# Mutating a minibinder against prefoldin subunit beta

The target is prefoldin subunit beta from the Asgard group: MAQSIPPALEQELRKFENLRKQYESFQMTNQTMQQELNEVNATLDELKKQPDDVTTYKSVGSVMFEVDKSKLMDDLDDRQKTLEMRLASTKKKLEKLSTDLQELQNKIQVELGKQNLRLQ

The starting design is a 76-residue minibinder: DARETAEVEVKKDGTGDVEIDGRPVARLRLEDGKVTLTAMPDADDDDDDDVVWIARRITDDDDEPKVKIEVFRLRR

Predicted complex (target, then binder):
Amino acid sequence: MAQSIPPALEQELRKFENLRKQYESFQMTNQTMQQELNEVNATLDELKKQPDDVTTYKSVGSVMFEVDKSKLMDDLDDRQKTLEMRLASTKKKLEKLSTDLQELQNKIQVELGKQNLRLQ
Amino acid sequence: DARETAEVEVKKDGTGDVEIDGRPVARLRLEDGKVTLTAMPDADDDDDDDVVWIARRITDDDDEPKVKIEVFRLRR
């Protein structure tokens, strides 16, 4: 008998790897959103210290335009709330994936034990 | 802290260059107490990052005005 893995176990191993890749993708997205949230918070904190007539600008690439401080703070507040909601959603997805990965790992370990006993 | 900062000494014609880590990133003009920023003509890139700039005058001396620039890059 060739040393092949049973098809059902092979499917479980592939599923585990797919879920692990999903987990890693959401983890990277989570880190990026947390970095952006930190930057938004730092910007808001500094803007709150400035007088209302301070000169503020927003730029994207090579385009730069003056923005009223109050409008900029409103936009940043909206962005903060959006990021907080997305982070909460992503955290729930990561928790579910982590649970699914643990359950699948346990199932795979049990199945590997059964294969070892049969080979005795 | 995510911010980058620069202090700019304004020239006699009311202009200054904003440099961060030795790189010019913007031009500054001070007129009637108001700071105006424009992008460097040859310093663009393709990224999608939003950048917020805070510019304020940090000296009361009209003969040697200085402007502090704080730059916050908001990554996407």
């Amino acid at each position: 008998m060739a040393q092949s893995i049973p098809p059902a176990l092979e499917q479980e191993l592939r599923k585990f790897e797919n879920l692990r890749k999903q987990y890693e993708s959401f983890q990277m997205t989570n880190q990026t959103m947390q970095q952006e949230l930190n930057e938004v918070n730092a910007t808001l904190d500094e803007l709150k210290k400035q007088p209302d007539d301070v000169t503020t600008y927003k730029s994207v690439g090579s385009v730069m335009f003056e923005v009223d401080k109050s409008k900029l703070m409103d936009d940043l507040d909206d962005r903060q709330k959006t990021l907080e909601m997305r982070l909460a959603s992503t955290k729930k997805k990561l928790e579910k994936l982590s649970t699914d990965l643990q359950e699948l790992q346990n199932k795979i370990q049990v199945e590997l034990g059964k294969q070892n006993l049969r080979l005795q | 802290d995510a911010r980058e900062t620069a202090e700019v000494e304004v020239k006699k014609d009311g202009t200054g260059d904003v440099e961060i880590d030795g790189r010019p990133v913007a031009r500054l003009r001070l007129e009637d107490g108001k700071v105006t920023l424009t992008a460097m003509p040859d310093a663009d890139d393709d990224d999608d990052d939003d950048v917020v700039w805070i510019a304020r005058r940090i000296t009361d001396d009209d003969d040697e005005p200085k402007v502090k620039i704080e730059v916050f890059r908001l990554r996407r």

All structures here are models, and every effect on binding is a computed estimate that has not been tested by experiment.

Step 1. We begin with L74T, which is computed to be strongly unfavorable. Leu74, on the binder's sixth strand, rests against Glu39, Val40 and Arg79 in the target's helices. With threonine there, the model cannot place the binder reliably. Threonine is shorter and more polar, so it probably cannot cover Val40 and the carbon stretches of the charged side chains as leucine does. We keep the starting design.

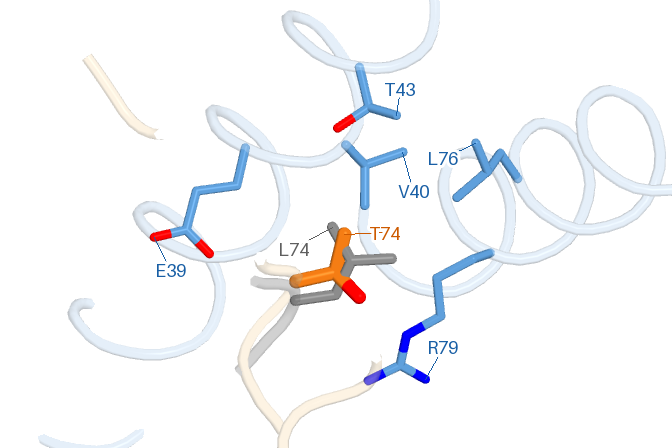
L74T, with the old side chain in gray, the new one in orange and the target's Glu39, Val40, Thr43, Leu76 and Arg79 in blue. Throughout, dashed lines are the polar contacts of just the one model drawn; the text follows the consensus of the predictions, so the two can differ.

Step 2. Next door on the same strand, R73I ranks lower than the starting design. The binder's Arg73 only grazes the target's Glu39, yet with isoleucine the arrangement of the complex becomes uncertain. So slight a contact does not explain the result. Arginine stays.

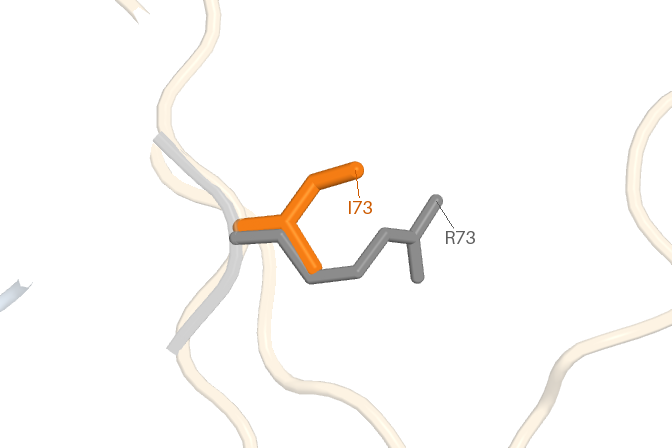
R73I in close-up, with no target residue near enough to be drawn.

Step 3. The mutation R76K, at the binder's C-terminus, is favored by the calculation. Arg76 has only glancing contact with the target's Thr32, Glu36 and Arg79. The lysine lies close to Arg79, putting positive charge beside positive charge, which we would ordinarily count against it. The contacts leave this gain unexplained. R76K is carried forward, and this variant becomes the best design so far.

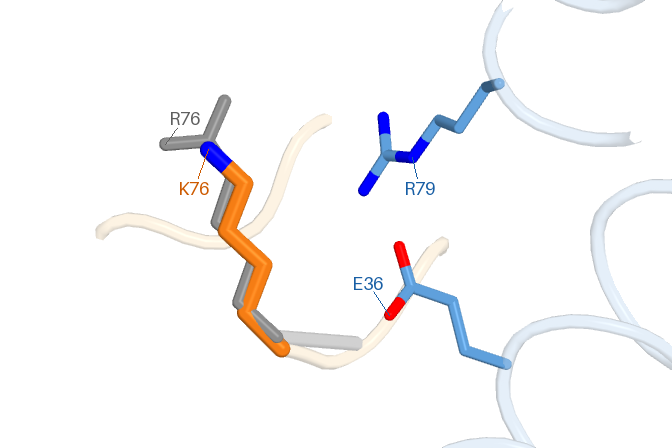
R76K beside the target's Glu36 and Arg79.

Step 4. On the binder's fourth strand, V35W is predicted to be very damaging. Val35 uses its backbone to hydrogen-bond to Tyr57, on a strand of the target. Tryptophan has the same backbone atoms to offer, but the model no longer settles on a dependable complex. A reasonable inference is that the large indole ring does not fit where the backbone must come this close to the target. We keep valine.

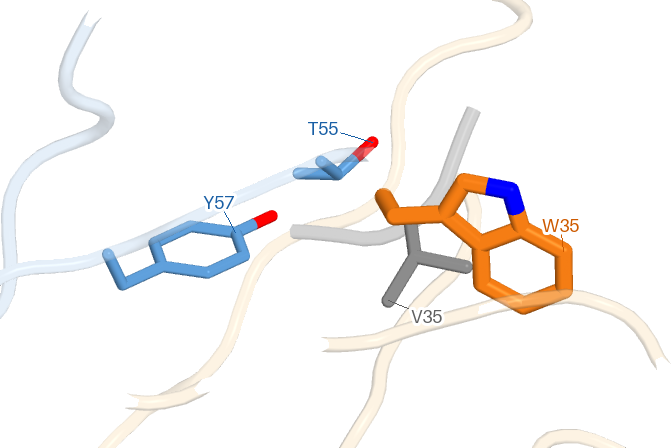
V35W with the target's Thr55 and Tyr57.

Step 5. W53F is predicted to weaken binding relative to the best design so far. Trp53 sits on the binder's fifth strand, which pairs with a target strand backbone to backbone. Its own backbone bonds to that of the target's Tyr57, while its side chain lies against Tyr57 and Met64 and hydrogen-bonds to Ser59. Phenylalanine preserves the pairing and the nonpolar contacts, but it has no ring NH, and the bond to Ser59 disappears. That loss, perhaps together with the smaller ring, is the likely cost. Tryptophan remains.

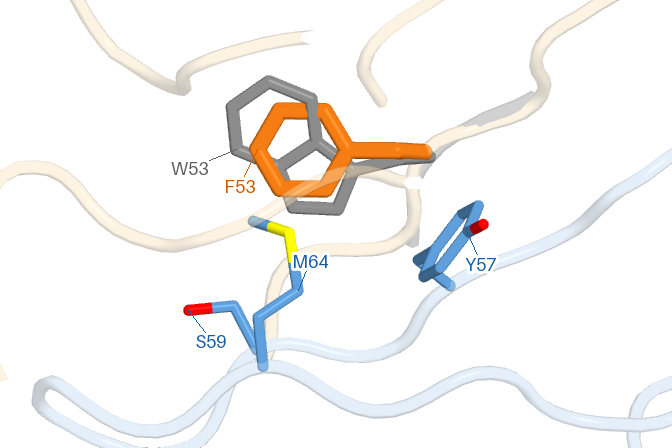
W53F among the target's Tyr57, Ser59 and Met64.

Step 6. In the binder's C-terminal tail, R75F ranks far lower than the best design so far. Arg75 lies along the target's Glu39, forms a salt bridge with it and hydrogen-bonds to it through the backbone. Phenylalanine still touches Glu39, but the polar interactions are gone. Farther away, the binder's Leu37 loses its backbone hydrogen bond to the target's Tyr57. An aromatic ring seems a poor partner for this carboxylate, and we leave the mutation behind.

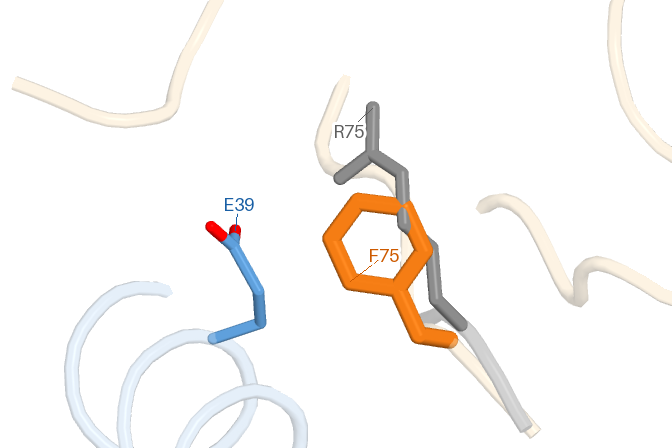
R75F next to the target's Glu39.

Step 7. E70Q, on the sixth strand, is predicted to be tolerated, with essentially no change in rank. The binder's Glu70 presses against the target's Glu46, bringing negative charges together. Glutamine removes that repulsion, keeps the contact and adds a hydrogen bond to Glu46. However, the binder's Arg3 loses its salt bridge to that same glutamate, so gain and loss may cancel. The best design so far keeps Glu70.

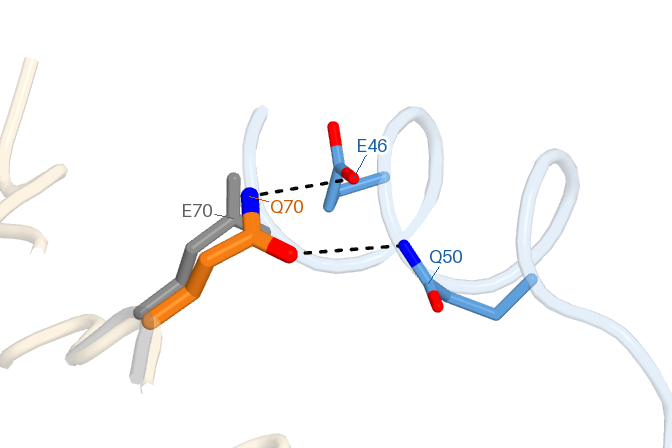
E70Q with the target's Glu46 and Gln50.

Step 8. Back on the fifth strand, W53Y is strongly disfavored by the calculation. We might expect tyrosine to replace the binder's Trp53, since it offers a ring for the target's Tyr57 and Met64 and a hydroxyl for Ser59. But the model gives no trustworthy placement of the binder. The hydroxyl projects differently from the indole NH and may be awkward to accommodate. Together with W53F, this suggests that the site needs the particular shape and donor position of tryptophan, which we retain.

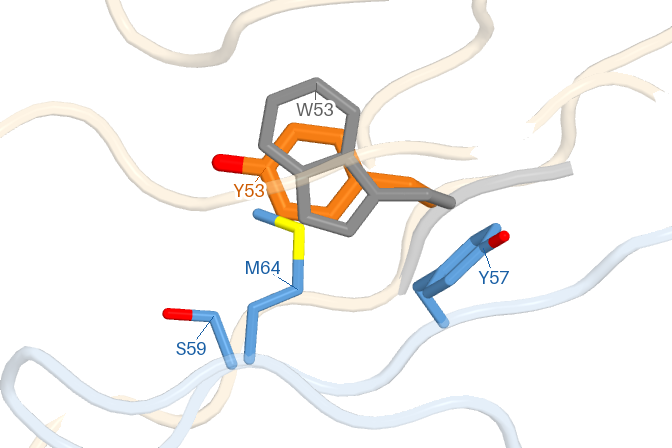
W53Y with the target's Tyr57, Ser59 and Met64.

Step 9. R75K is computed to be highly unfavorable. Although lysine keeps the positive charge, it gives up the hold that the binder's Arg75 has on the target's Glu39 and merely brushes Gln35, Glu36 and Arg79. Elsewhere, the binder's Ala39 gains contact with the target's Met64, and Lys76 moves away from Arg79, but neither change rescues it. Charge alone is evidently insufficient. Arginine's reach and its flat, hydrogen-bonding guanidinium group may be what both lysine and phenylalanine lack. Arg75 stays.

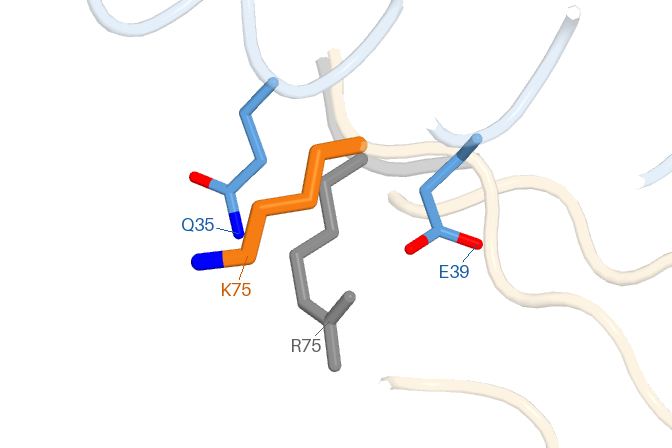
R75K near the target's Gln35 and Glu39.

Step 10. With R73V, the design ranks lower than the best so far. Like the binder's original arginine, valine makes only marginal contact with the target's Glu39, so the contacts again offer no explanation. Valine and isoleucine are both branched, uncharged and hydrophobic, and this position may simply prefer a long polar side chain. We keep Arg73.

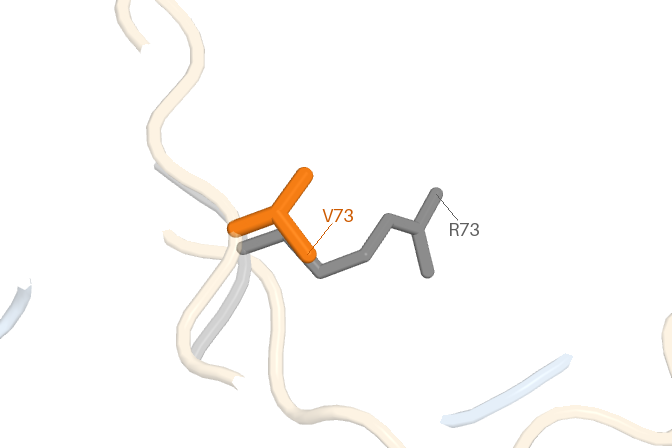
R73V, with no target residue close enough to appear.

Step 11. F72Q is predicted to weaken binding severely. From the binder's sixth strand, Phe72 lays its ring over Ala42, Thr43 and Glu46 on a target helix. With glutamine, the binder's position on the target is left in doubt. A flexible polar amide is probably a poor substitute for a broad, flat surface covering the methyl and methylene groups of this patch. Phenylalanine is retained.

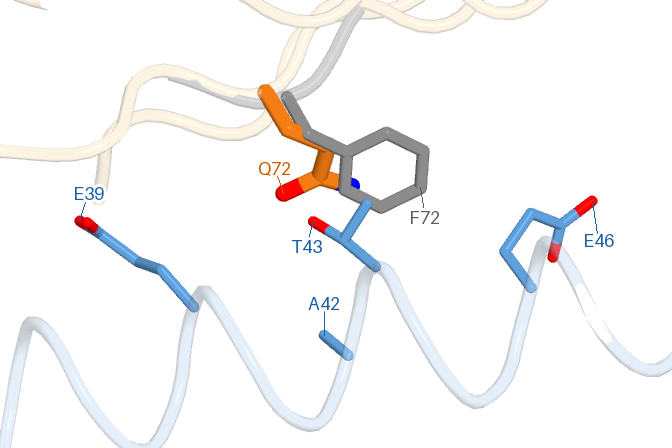
F72Q with the target's Glu39, Ala42, Thr43 and Glu46.

Step 12. Near the binder's N-terminus, A2N is predicted to be advantageous. Ala2 simply rests against the target's Glu39. Asparagine keeps that contact and adds hydrogen bonds to the backbone of Glu39 and to Thr43, while the binder's Ala39 slips away from the target's Ser62. The short amide appears to reach polar groups that a methyl cannot use. A2N joins R76K in the best design so far.

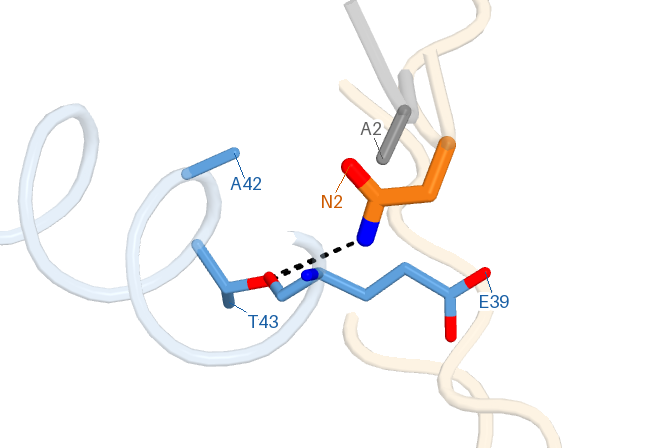
A2N against the target's Glu39, Ala42 and Thr43.

Step 13. The calculation heavily disfavors L74Y. Replacing the binder's Leu74 with tyrosine puts a long, rigid ring among the target's Glu39, Val40 and Arg79, and no reliable complex emerges. We have now seen a smaller and a larger side chain here, each bearing a hydroxyl, and both fare very badly. The site seems to call for something of leucine's size and nonpolar character, so Leu74 remains.

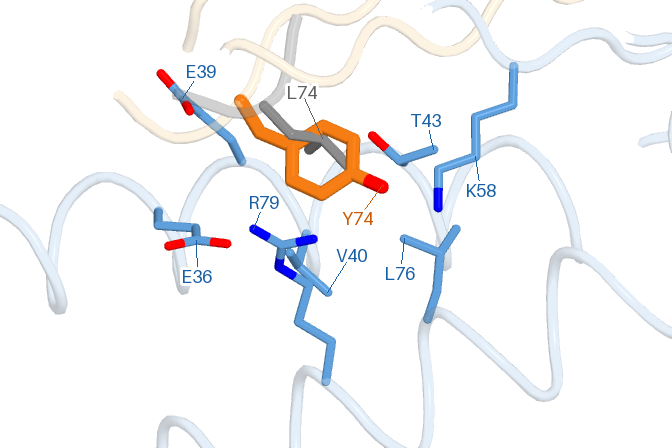
L74Y surrounded by the target's Glu36, Glu39, Val40, Thr43, Lys58, Leu76 and Arg79.

Step 14. V52A, on the fifth strand, ranks far below the best design so far. The binder's Val52 nestles against the target's Thr43 and Leu72, and its neighbors Val51 and Trp53 pair with the target's backbone. With alanine, the model cannot say with confidence how the proteins meet. Trimming the side chain probably leaves a gap against the helices, and alanine is also less inclined than valine to form a strand. We keep Val52.

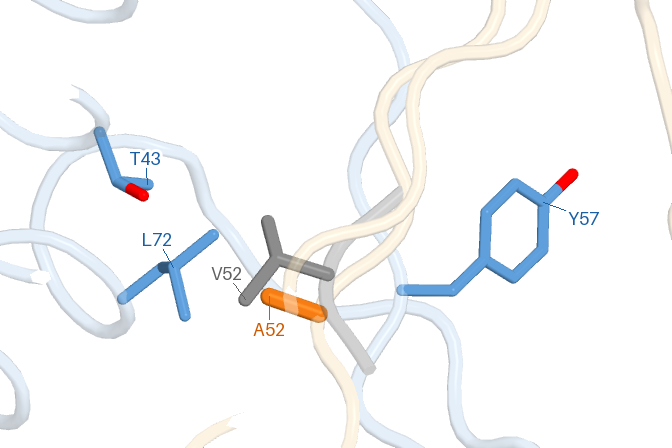
V52A with the target's Thr43, Tyr57 and Leu72.

Step 15. E70I is predicted to strengthen binding. The binder's Glu70 holds a negative charge near the target's Glu46, whereas isoleucine makes a nonpolar contact with that side chain. Elsewhere, the binder's Ala39 regains contact with the target's Ser62, and Asn2 loses its hydrogen bond to Thr43. Glutamine also removed the charge, without any gain, so relief of repulsion may be only part of the reason. Isoleucine suits a strand, and it leaves the salt bridge between the binder's Arg3 and Glu46 intact. E70I is carried forward with A2N and R76K.

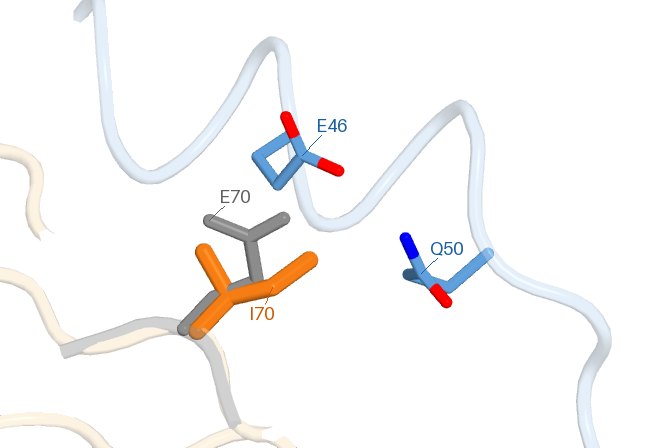
E70I beside the target's Glu46 and Gln50.

Step 16. F72P is predicted to be severely damaging compared with the best design so far. Proline touches the target's Thr43 and makes a backbone hydrogen bond to it, but it abandons Ala42 and Glu46, which the binder's Phe72 covers. The binder's Asn2 also loses its hold on the target's Glu39, and Asp50 loses its salt bridge to Arg79, while Ala39 gains contact with Met64. As with glutamine, the missing aromatic surface is a likely cause, and proline may distort the strand as well. Phe72 stays.

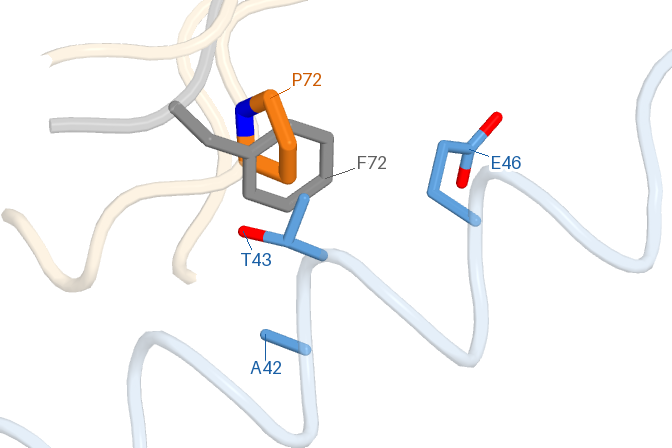
F72P with the target's Ala42, Thr43 and Glu46.

The best design overall is A2N+E70I+R76K, which ranks far higher than the start and has a confidently predicted interface: DNRETAEVEVKKDGTGDVEIDGRPVARLRLEDGKVTLTAMPDADDDDDDDVVWIARRITDDDDEPKVKIIVFRLRK

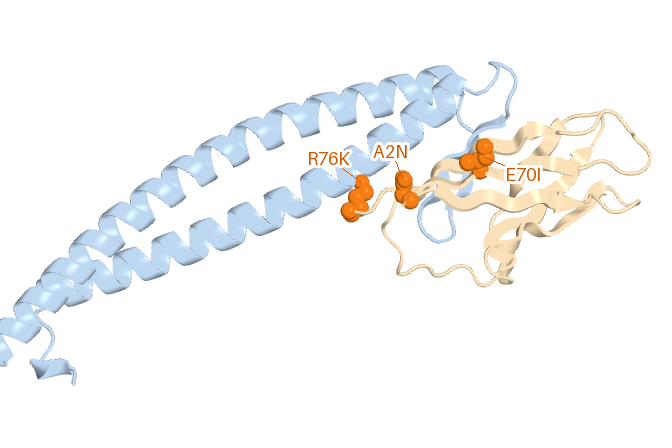
The whole final complex, with the target in pale blue, the binder in pale orange and the side chains that differ from the start as orange spheres.

So what does this target want from a binder? The predictions favor a strand that pairs with its own, with the backbones of the binder's Val51, Trp53 and Ala55 meeting the target's Ser59, Tyr57 and Thr55. Position 53 is best served by tryptophan, which covers Tyr57 and Met64 while bonding to Ser59. Nearby, at binder position 35, compact valine is preferred to a bulky ring.

Against the target's helices, the predictions favor well-fitted nonpolar side chains: valine at binder position 52, phenylalanine at 72, leucine at 74, and isoleucine at 70 in place of an acid facing Glu46. Around the target's Glu39 they favor polar partners, with asparagine at binder position 2 and arginine at 75. In the final model, that arginine keeps its backbone bond to Glu39 and engages Gln35 instead of forming the earlier salt bridge. Arginine at 73 and lysine at 76 are also preferred, for reasons the contacts do not reveal.

The calculations argue against shrinking the side chain at 52, putting threonine or tyrosine at 74, or giving up the ring at 72. They also caution against assuming that a similar residue will do, since neither smaller aromatic replaces Trp53, and lysine does not replace Arg75.